Mutating a nanobody against a PIN domain protein

Target, a PIN domain-containing protein from the Terrabacteria group: MTLYVLDTDHLSLYGRNHPVVVARLKQVQTQLTTTAINVEEQMRGRLAQVAEAKDGTARSLAYDRLVETLLLLSEFRILPYNAASEERYQALKAQRLRVGTQDLRIASITLAHRGVLLTRNLQDFEKIPDLQIQNWSV

Starting nanobody: EVQLVESGGGLVQAGESLRLSCAASGSDVDYLRVGWYRQPPGKQREGVAAISPLDYTNYAESVKGRFAISKANAKNTVYLQMNSLRPEDTAVYYCKVKDGDNEYWGQGTQVTVSS

Structure prediction before any mutation:
Amino acid sequence: MTLYVLDTDHLSLYGRNHPVVVARLKQVQTQLTTTAINVEEQMRGRLAQVAEAKDGTARSLAYDRLVETLLLLSEFRILPYNAASEERYQALKAQRLRVGTQDLRIASITLAHRGVLLTRNLQDFEKIPDLQIQNWSV
Amino acid sequence: EVQLVESGGGLVQAGESLRLSCAASGSDVDYLRVGWYRQPPGKQREGVAAISPLDYTNYAESVKGRFAISKANAKNTVYLQMNSLRPEDTAVYYCKVKDGDNEYWGQGTQVTVSS
Repeated sequence: MTLYVLDTDHLSLYGRNHPVVVARLKQVQTQLTTTAINVEEQMRGRLAQVAEAKDGTARSLAYDRLVETLLLLSEFRILPYNAASEERYQALKAQRLRVGTQDLRIASITLAHRGVLLTRNLQDFEKIPDLQIQNWSV
Repeated sequence: EVQLVESGGGLVQAGESLRLSCAASGSDVDYLRVGWYRQPPGKQREGVAAISPLDYTNYAESVKGRFAISKANAKNTVYLQMNSLRPEDTAVYYCKVKDGDNEYWGQGTQVTVSS
């Protein structure tokens, strides 16, 4: 059974009921999975929106979105960033790939679980050896 | 475009049950995250229950164990079963879906629970 790992963009697409992403997830009937790095990215964005709110209406909306994100993430198995992930990250970093730090960490976790990463960012993730990637938004 | 029509509200006594329906058109509810919200008299709208496309459910703490959300895909309808109703459950109940960046709301159905 294939493990599909949702990158941040696919988390957002699933949360907004993107028809192609949802249909494919229902077809494979696998446990929804993402990484701790992706959880951090989602939460950092929502916390920034709360901090930026300038009035009561904007603040109320920002907190609603924060709660919605928490509930969305509760549907997921969340793969940890642990010592094995860090070791793999350091090995990938030593290859001097032109890939951002957080993307290398996402890849490290995904590789450690032999997963397929679902992402729109094919250009960056294609640079990482042995990583299986797919774009389910098309 | 998605259209939502709530029904099933009414006047009931405390302790009784009601089942609310949210009939959808323009999209398939089996592929949507659908939520129930309520607006008590003089208060802001609050979330009650939601069901995801993969059938994960969540509930507000005040209704957990008493309310149940479900889907009937053949009827393109989402239900909210409300048991052990209390006067504080009195509100206009709305269903909501997201379709991309757009939110669609029903017109609402009144639930009144008398003691």

The site is mostly helical. The nanobody's CDR1 loop meets target Asn17, Val22, Ala23, Lys26 and Glu75. CDR2 lies against target Tyr14, Lys26, Leu32 and Glu75, while CDR3 reaches target Arg16, Asn17 and Glu68. Numbering is sequential along each chain and follows no antibody scheme. All structures and changes in binding described here are computed, and none has been checked by experiment.

Each variant is built on the best design so far, called the incumbent, and compared with it. Mutations carry forward only when their variant becomes the incumbent.

1. Pro53→Trp with Lys98→Thr is predicted to weaken binding greatly. In the starting design, Pro53 in CDR2 rests against target Tyr14 and Val22, and Lys98 in CDR3 forms a salt bridge with target Glu68. The variant cannot be placed reliably on the target. The bulky tryptophan may not fit, or threonine may be too short to reach Glu68, but the two effects cannot be separated.

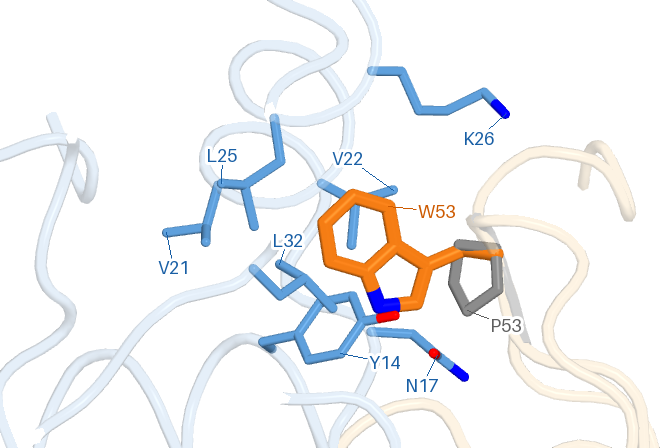
Pro53→Trp, laid onto the earlier pose near target Tyr14, Val22 and Lys26, with the old side chain gray, the new one orange and target residues blue. Dashes in these pictures mark polar contacts in a single prediction; only those that persist from model to model count as bonds in the text.

2. Tyr31→Asp with Leu32→Gly, both in CDR1, ranks lower. The tyrosine lies across target Val22, Ala23 and Lys26, whereas aspartate offers only a salt bridge to Lys26. Glycine gives up most of the leucine's contact with target Asn17. The new charge pair apparently does not repay the lost packing.

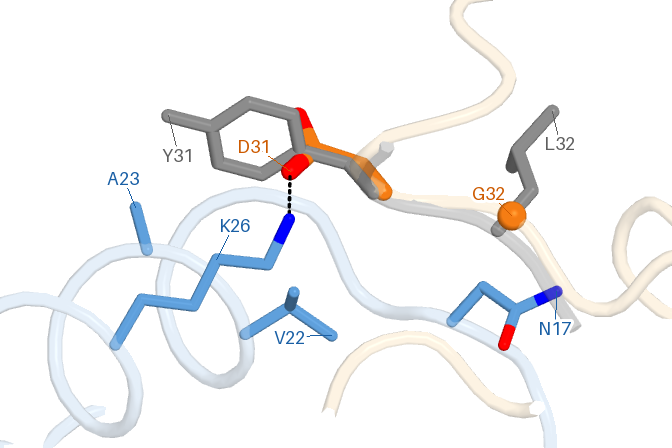
Tyr31→Asp and Leu32→Gly beside target Asn17, Val22, Ala23 and Lys26.

3. Gly100→Asp is predicted to strengthen binding, and this variant becomes the incumbent. The CDR3 glycine makes a backbone hydrogen bond with target Arg16, while aspartate packs against that arginine and forms a salt bridge. Elsewhere, binder Tyr31 and Tyr56 lose some packing, and binder Glu103 no longer sits near the like charge of target Glu68. The gain could come from having a small polar side chain here, or from these wider adjustments.

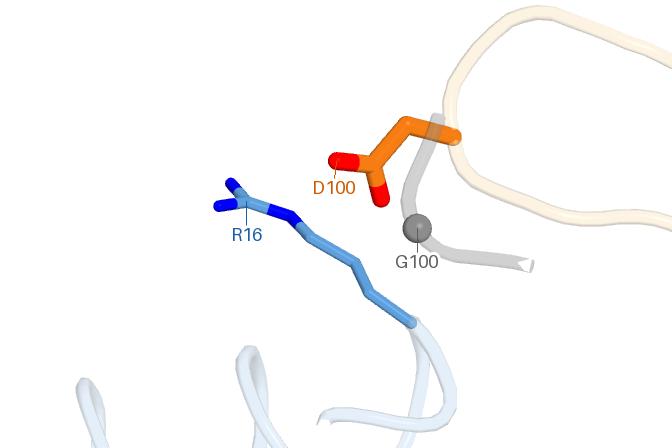
Gly100→Asp beside target Arg16.

4. For Leu54→Gly, the predicted effect is strongly negative. This CDR2 leucine nestles among target Tyr14, Leu25, Lys26, Leu32 and Phe76, a largely nonpolar patch. With glycine, no dependable model of the complex emerges, which suggests that the leucine is a hydrophobic anchor.

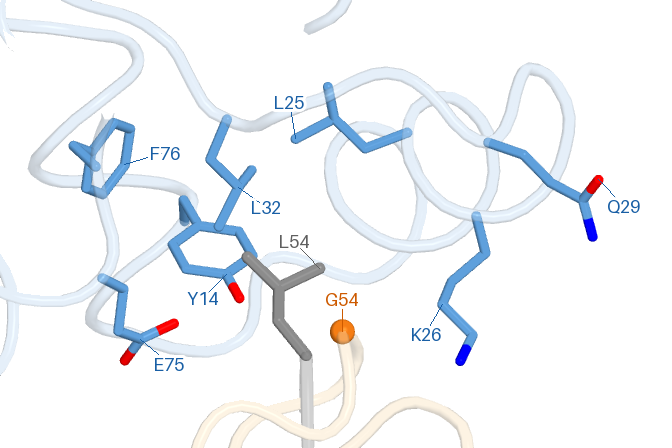
Leu54→Gly among target Tyr14, Leu25, Lys26, Leu32 and Phe76.

5. Asp100→Ser leaves predicted binding about unchanged, so Asp100 stays. Serine only grazes target Arg16, giving up the aspartate's packing and salt bridge. That charge pair therefore seems dispensable, and is unlikely to be the whole explanation for variant 3.

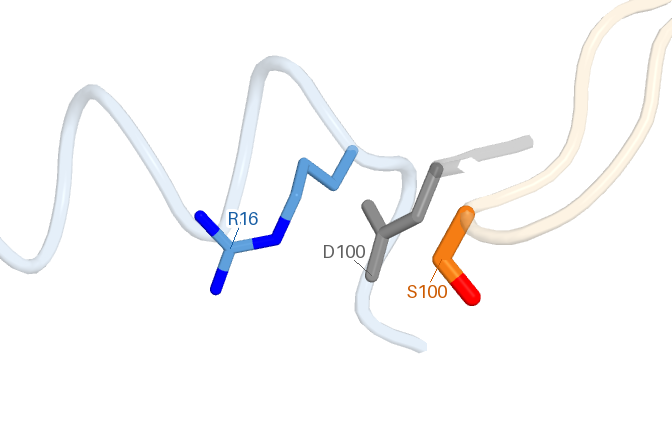
Asp100→Ser next to target Arg16.

6. Tyr56→Glu ranks far lower. The CDR2 tyrosine leans on target Glu75 and donates a hydrogen bond to its backbone. The variant's placement is too uncertain to read contacts from, but trading a ring for a negative charge beside Glu75 plausibly replaces packing with repulsion.

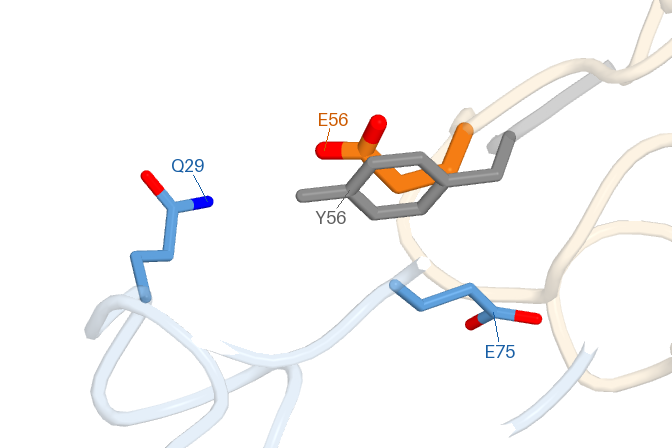
Tyr56→Glu near target Gln29 and Glu75.

7. Together, Asp30→Trp and Asp100→Thr are predicted to weaken binding sharply. In CDR1, tryptophan rests on target Lys26 without the aspartate's salt bridge and backbone hydrogen bond. Threonine hardly reaches target Arg16, and some CDR2 contacts loosen too. Since serine is tolerated at position 100, suspicion falls on the tryptophan, although threonine's branched side chain could also contribute.

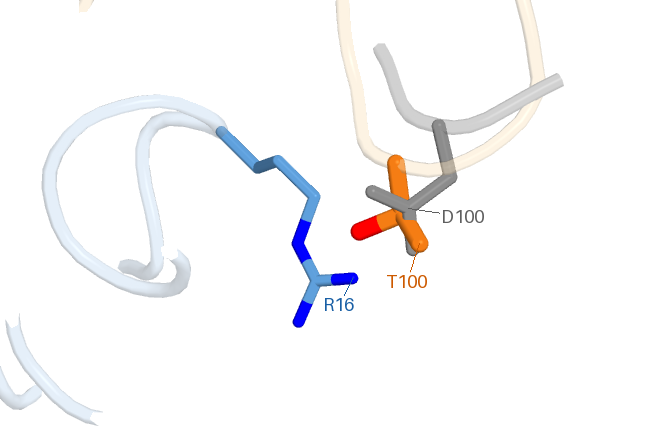
Asp100→Thr beside target Arg16.

8. Leu32→Asn has a negative predicted effect. The binder's leucine packs against target Asn17, while the polar asparagine makes little contact with it. Binder Tyr31 regains contact with target Lys26, but that seems not to make up for the leucine's nonpolar bulk.

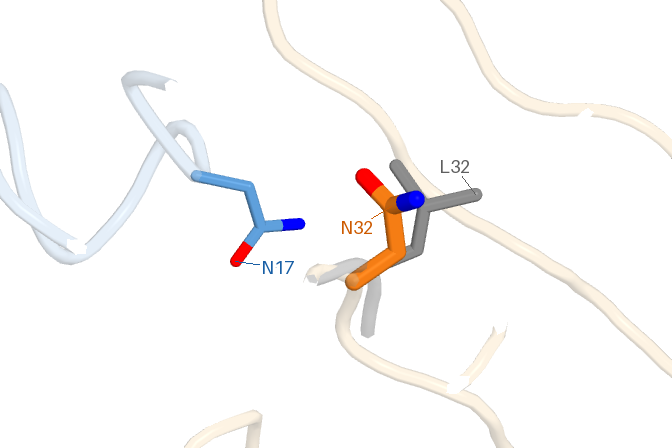
Binder Leu32→Asn beside target Asn17.

9. Arg33→Met ranks far below the incumbent. This CDR1 arginine forms a salt bridge with target Glu75. Methionine is long but uncharged, and makes only a backbone hydrogen bond to target Asn17. Losing the arginine's pairing with Glu75 is the likely cost.

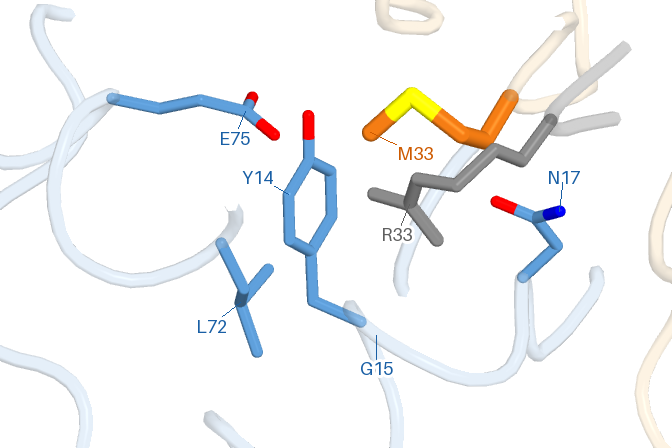
Arg33→Met near target Tyr14, Asn17 and Glu75.

10. Arg33→Lys is predicted to weaken binding greatly. Lysine keeps the positive charge yet loses the bridge to target Glu75, making a backbone hydrogen bond to target Asn17 instead. Binder Tyr56 also loses its hydrogen bond to Glu75. Charge alone appears insufficient: arginine's longer reach and flat guanidinium group probably matter.

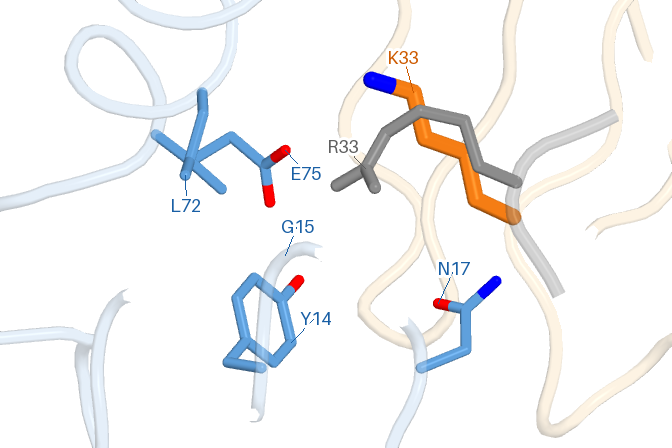
Arg33→Lys near target Tyr14, Asn17 and Glu75.

11. With Arg33→Glu, the predicted effect is strongly negative. An acid replaces the arginine that pairs with target Glu75, and no trustworthy bound arrangement results. Repulsion between the two carboxylates may compound the loss of the salt bridge.

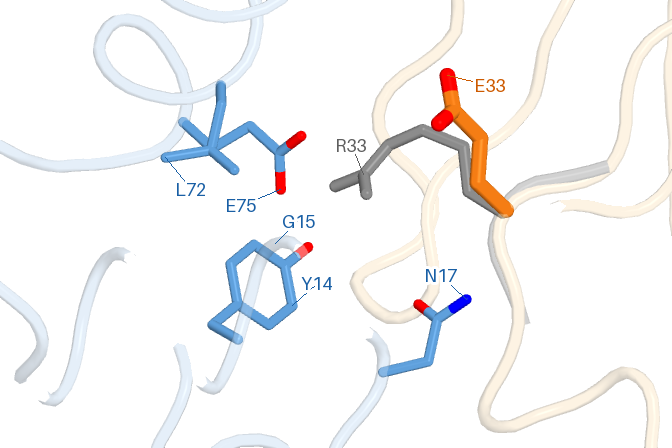
Arg33→Glu, laid onto the earlier pose near target Asn17, Leu72 and Glu75.

12. Leu32→Glu ranks much lower. Glutamate exchanges the binder leucine's packing against target Asn17 for a hydrogen bond, while binder Tyr56 loses its bond to the backbone of target Glu75. These contacts hardly explain so large a drop. One possibility is the cost of stripping water from a charge that finds no opposite partner.

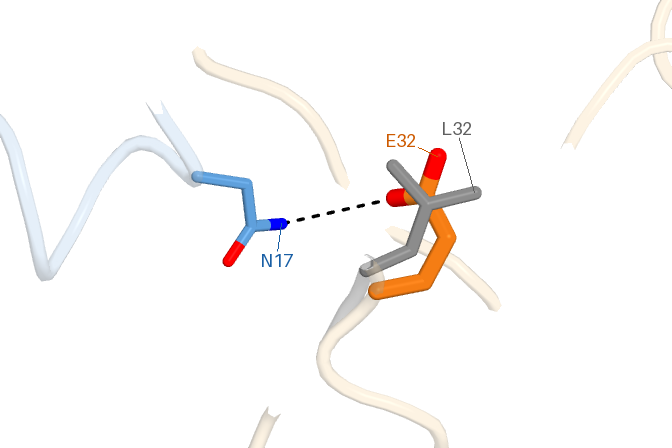
Binder Leu32→Glu beside target Asn17.

13. Tyr56→Phe with Lys98→Trp ranks higher, and both join Asp100 in the new incumbent. Phenylalanine still lies on target Glu75, without the hydroxyl's hydrogen bond. Tryptophan replaces the salt bridge to target Glu68 with packing and a hydrogen bond, and keeps the backbone bond to target Asn17. Nearby, binder Asp99 gains contact with target Arg16, and binder Asp100 with target Gly15. A snugger CDR3 may explain the gain, but neither mutation is tested alone.

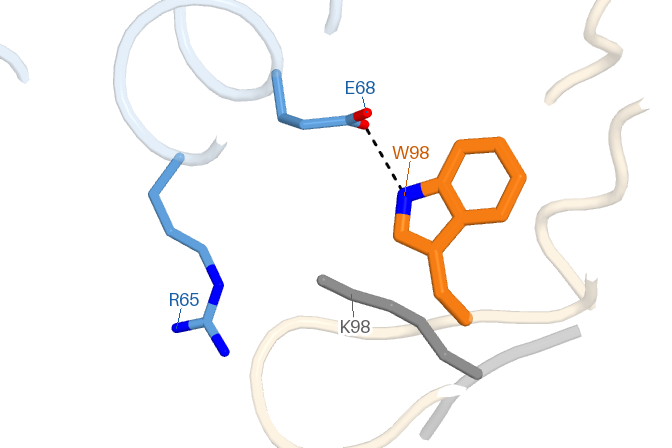
Lys98→Trp beside target Arg65 and Glu68.

14. Pro53→Met with Phe56→His is predicted to weaken binding. Methionine keeps the proline's contact with target Tyr14 and adds target Asn17 and Val22, while histidine stays against target Glu75. However, binder Leu54 loses a backbone hydrogen bond to target Gln29. Proline's rigidity may help shape CDR2, or the more polar histidine may be a poorer packing partner.

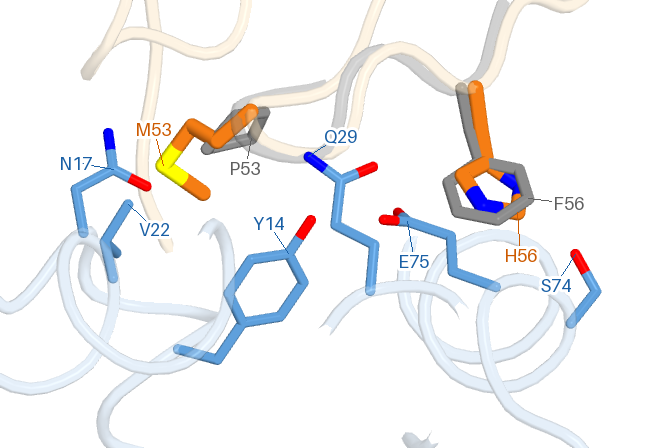
Pro53→Met and Phe56→His near target Tyr14, Val22, Gln29 and Glu75.

15. The predicted effect of Pro53→Leu with Phe56→Lys is negative. Leucine likewise extends to target Asn17 and Val22, and lysine touches target Glu75 without forming a salt bridge. Binder Arg33 leaves Glu75 for target Tyr14 and Gly15, and binder Leu54 again loses its bond to target Gln29. Whichever mutation is responsible, these disturbances seem to outweigh the added packing.

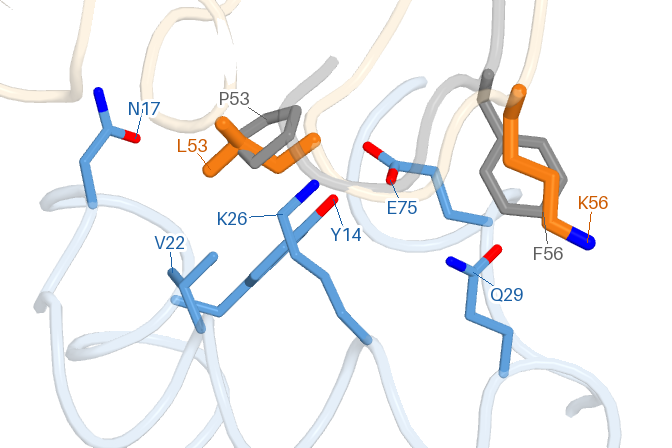
Pro53→Leu and Phe56→Lys near target Tyr14, Asn17, Gln29 and Glu75.

16. Asp30→Ser with Asp101→Glu ranks about level with the incumbent, and neither is kept. Serine swaps the salt bridge to target Lys26 for a backbone hydrogen bond. In CDR3, glutamate loses the aspartate's bridge to target Arg16 and scarcely contacts it. Neither bridge appears essential, perhaps because water solvates these charges about as well.

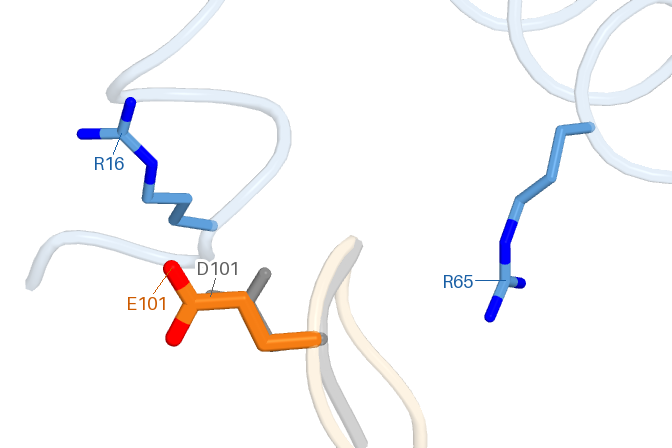
Asp101→Glu near target Arg16 and Arg65.

17. Tyr31→Phe makes little difference to predicted binding, so tyrosine stays. Phenylalanine preserves the packing against target Val22 and Ala23 and adds target Pro19. The ring seems to do the work on this nonpolar surface, with little help from the hydroxyl.

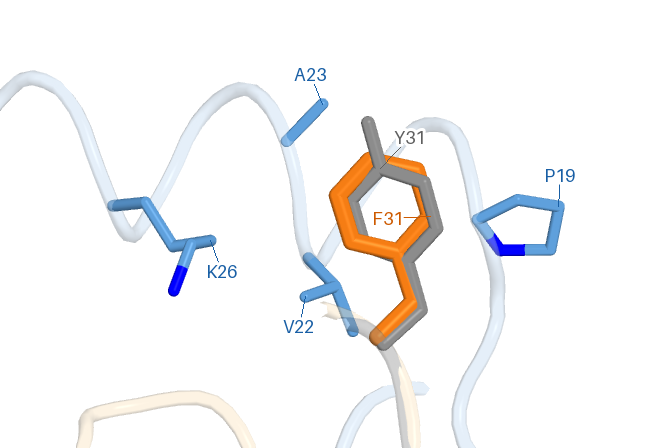
Tyr31→Phe beside target Pro19, Val22, Ala23 and Lys26.

The best design overall is variant 13, which carries Tyr56→Phe, Lys98→Trp and Gly100→Asp and is predicted to bind far more strongly than the start. Its interface is modelled with confidence. In that model, binder Asp100 forms its salt bridge with target Arg46, while binder Asp101 pairs with target Arg16.

Final nanobody: EVQLVESGGGLVQAGESLRLSCAASGSDVDYLRVGWYRQPPGKQREGVAAISPLDFTNYAESVKGRFAISKANAKNTVYLQMNSLRPEDTAVYYCKVWDDDNEYWGQGTQVTVSS

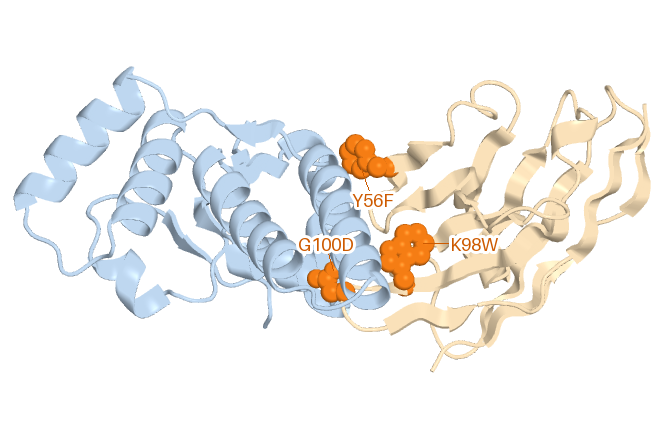
The whole final complex, with the target pale blue, the binder pale orange and the side chains that differ from the start as orange spheres.

Against this target, the predictions favor a binder built around Arg33, paired with target Glu75, and Leu54, seated in the nonpolar patch around target Tyr14 and Phe76. They support an aromatic ring at binder position 31 and leucine at 32, although that leucine makes no clear contact in the final model. Phe56 and Trp98 are favored as a pair, lying against target Glu75 and Glu68. Binder position 100 suits a small polar residue such as aspartate or serine, and the salt bridges from positions 30 and 101 look optional.

The predictions argue against replacing binder Arg33, even with lysine, removing the side chain at 54, or placing glutamate at 32 or 56. Larger residues in place of Pro53 and tryptophan at 30 also look unfavorable, though that evidence comes only from paired mutations.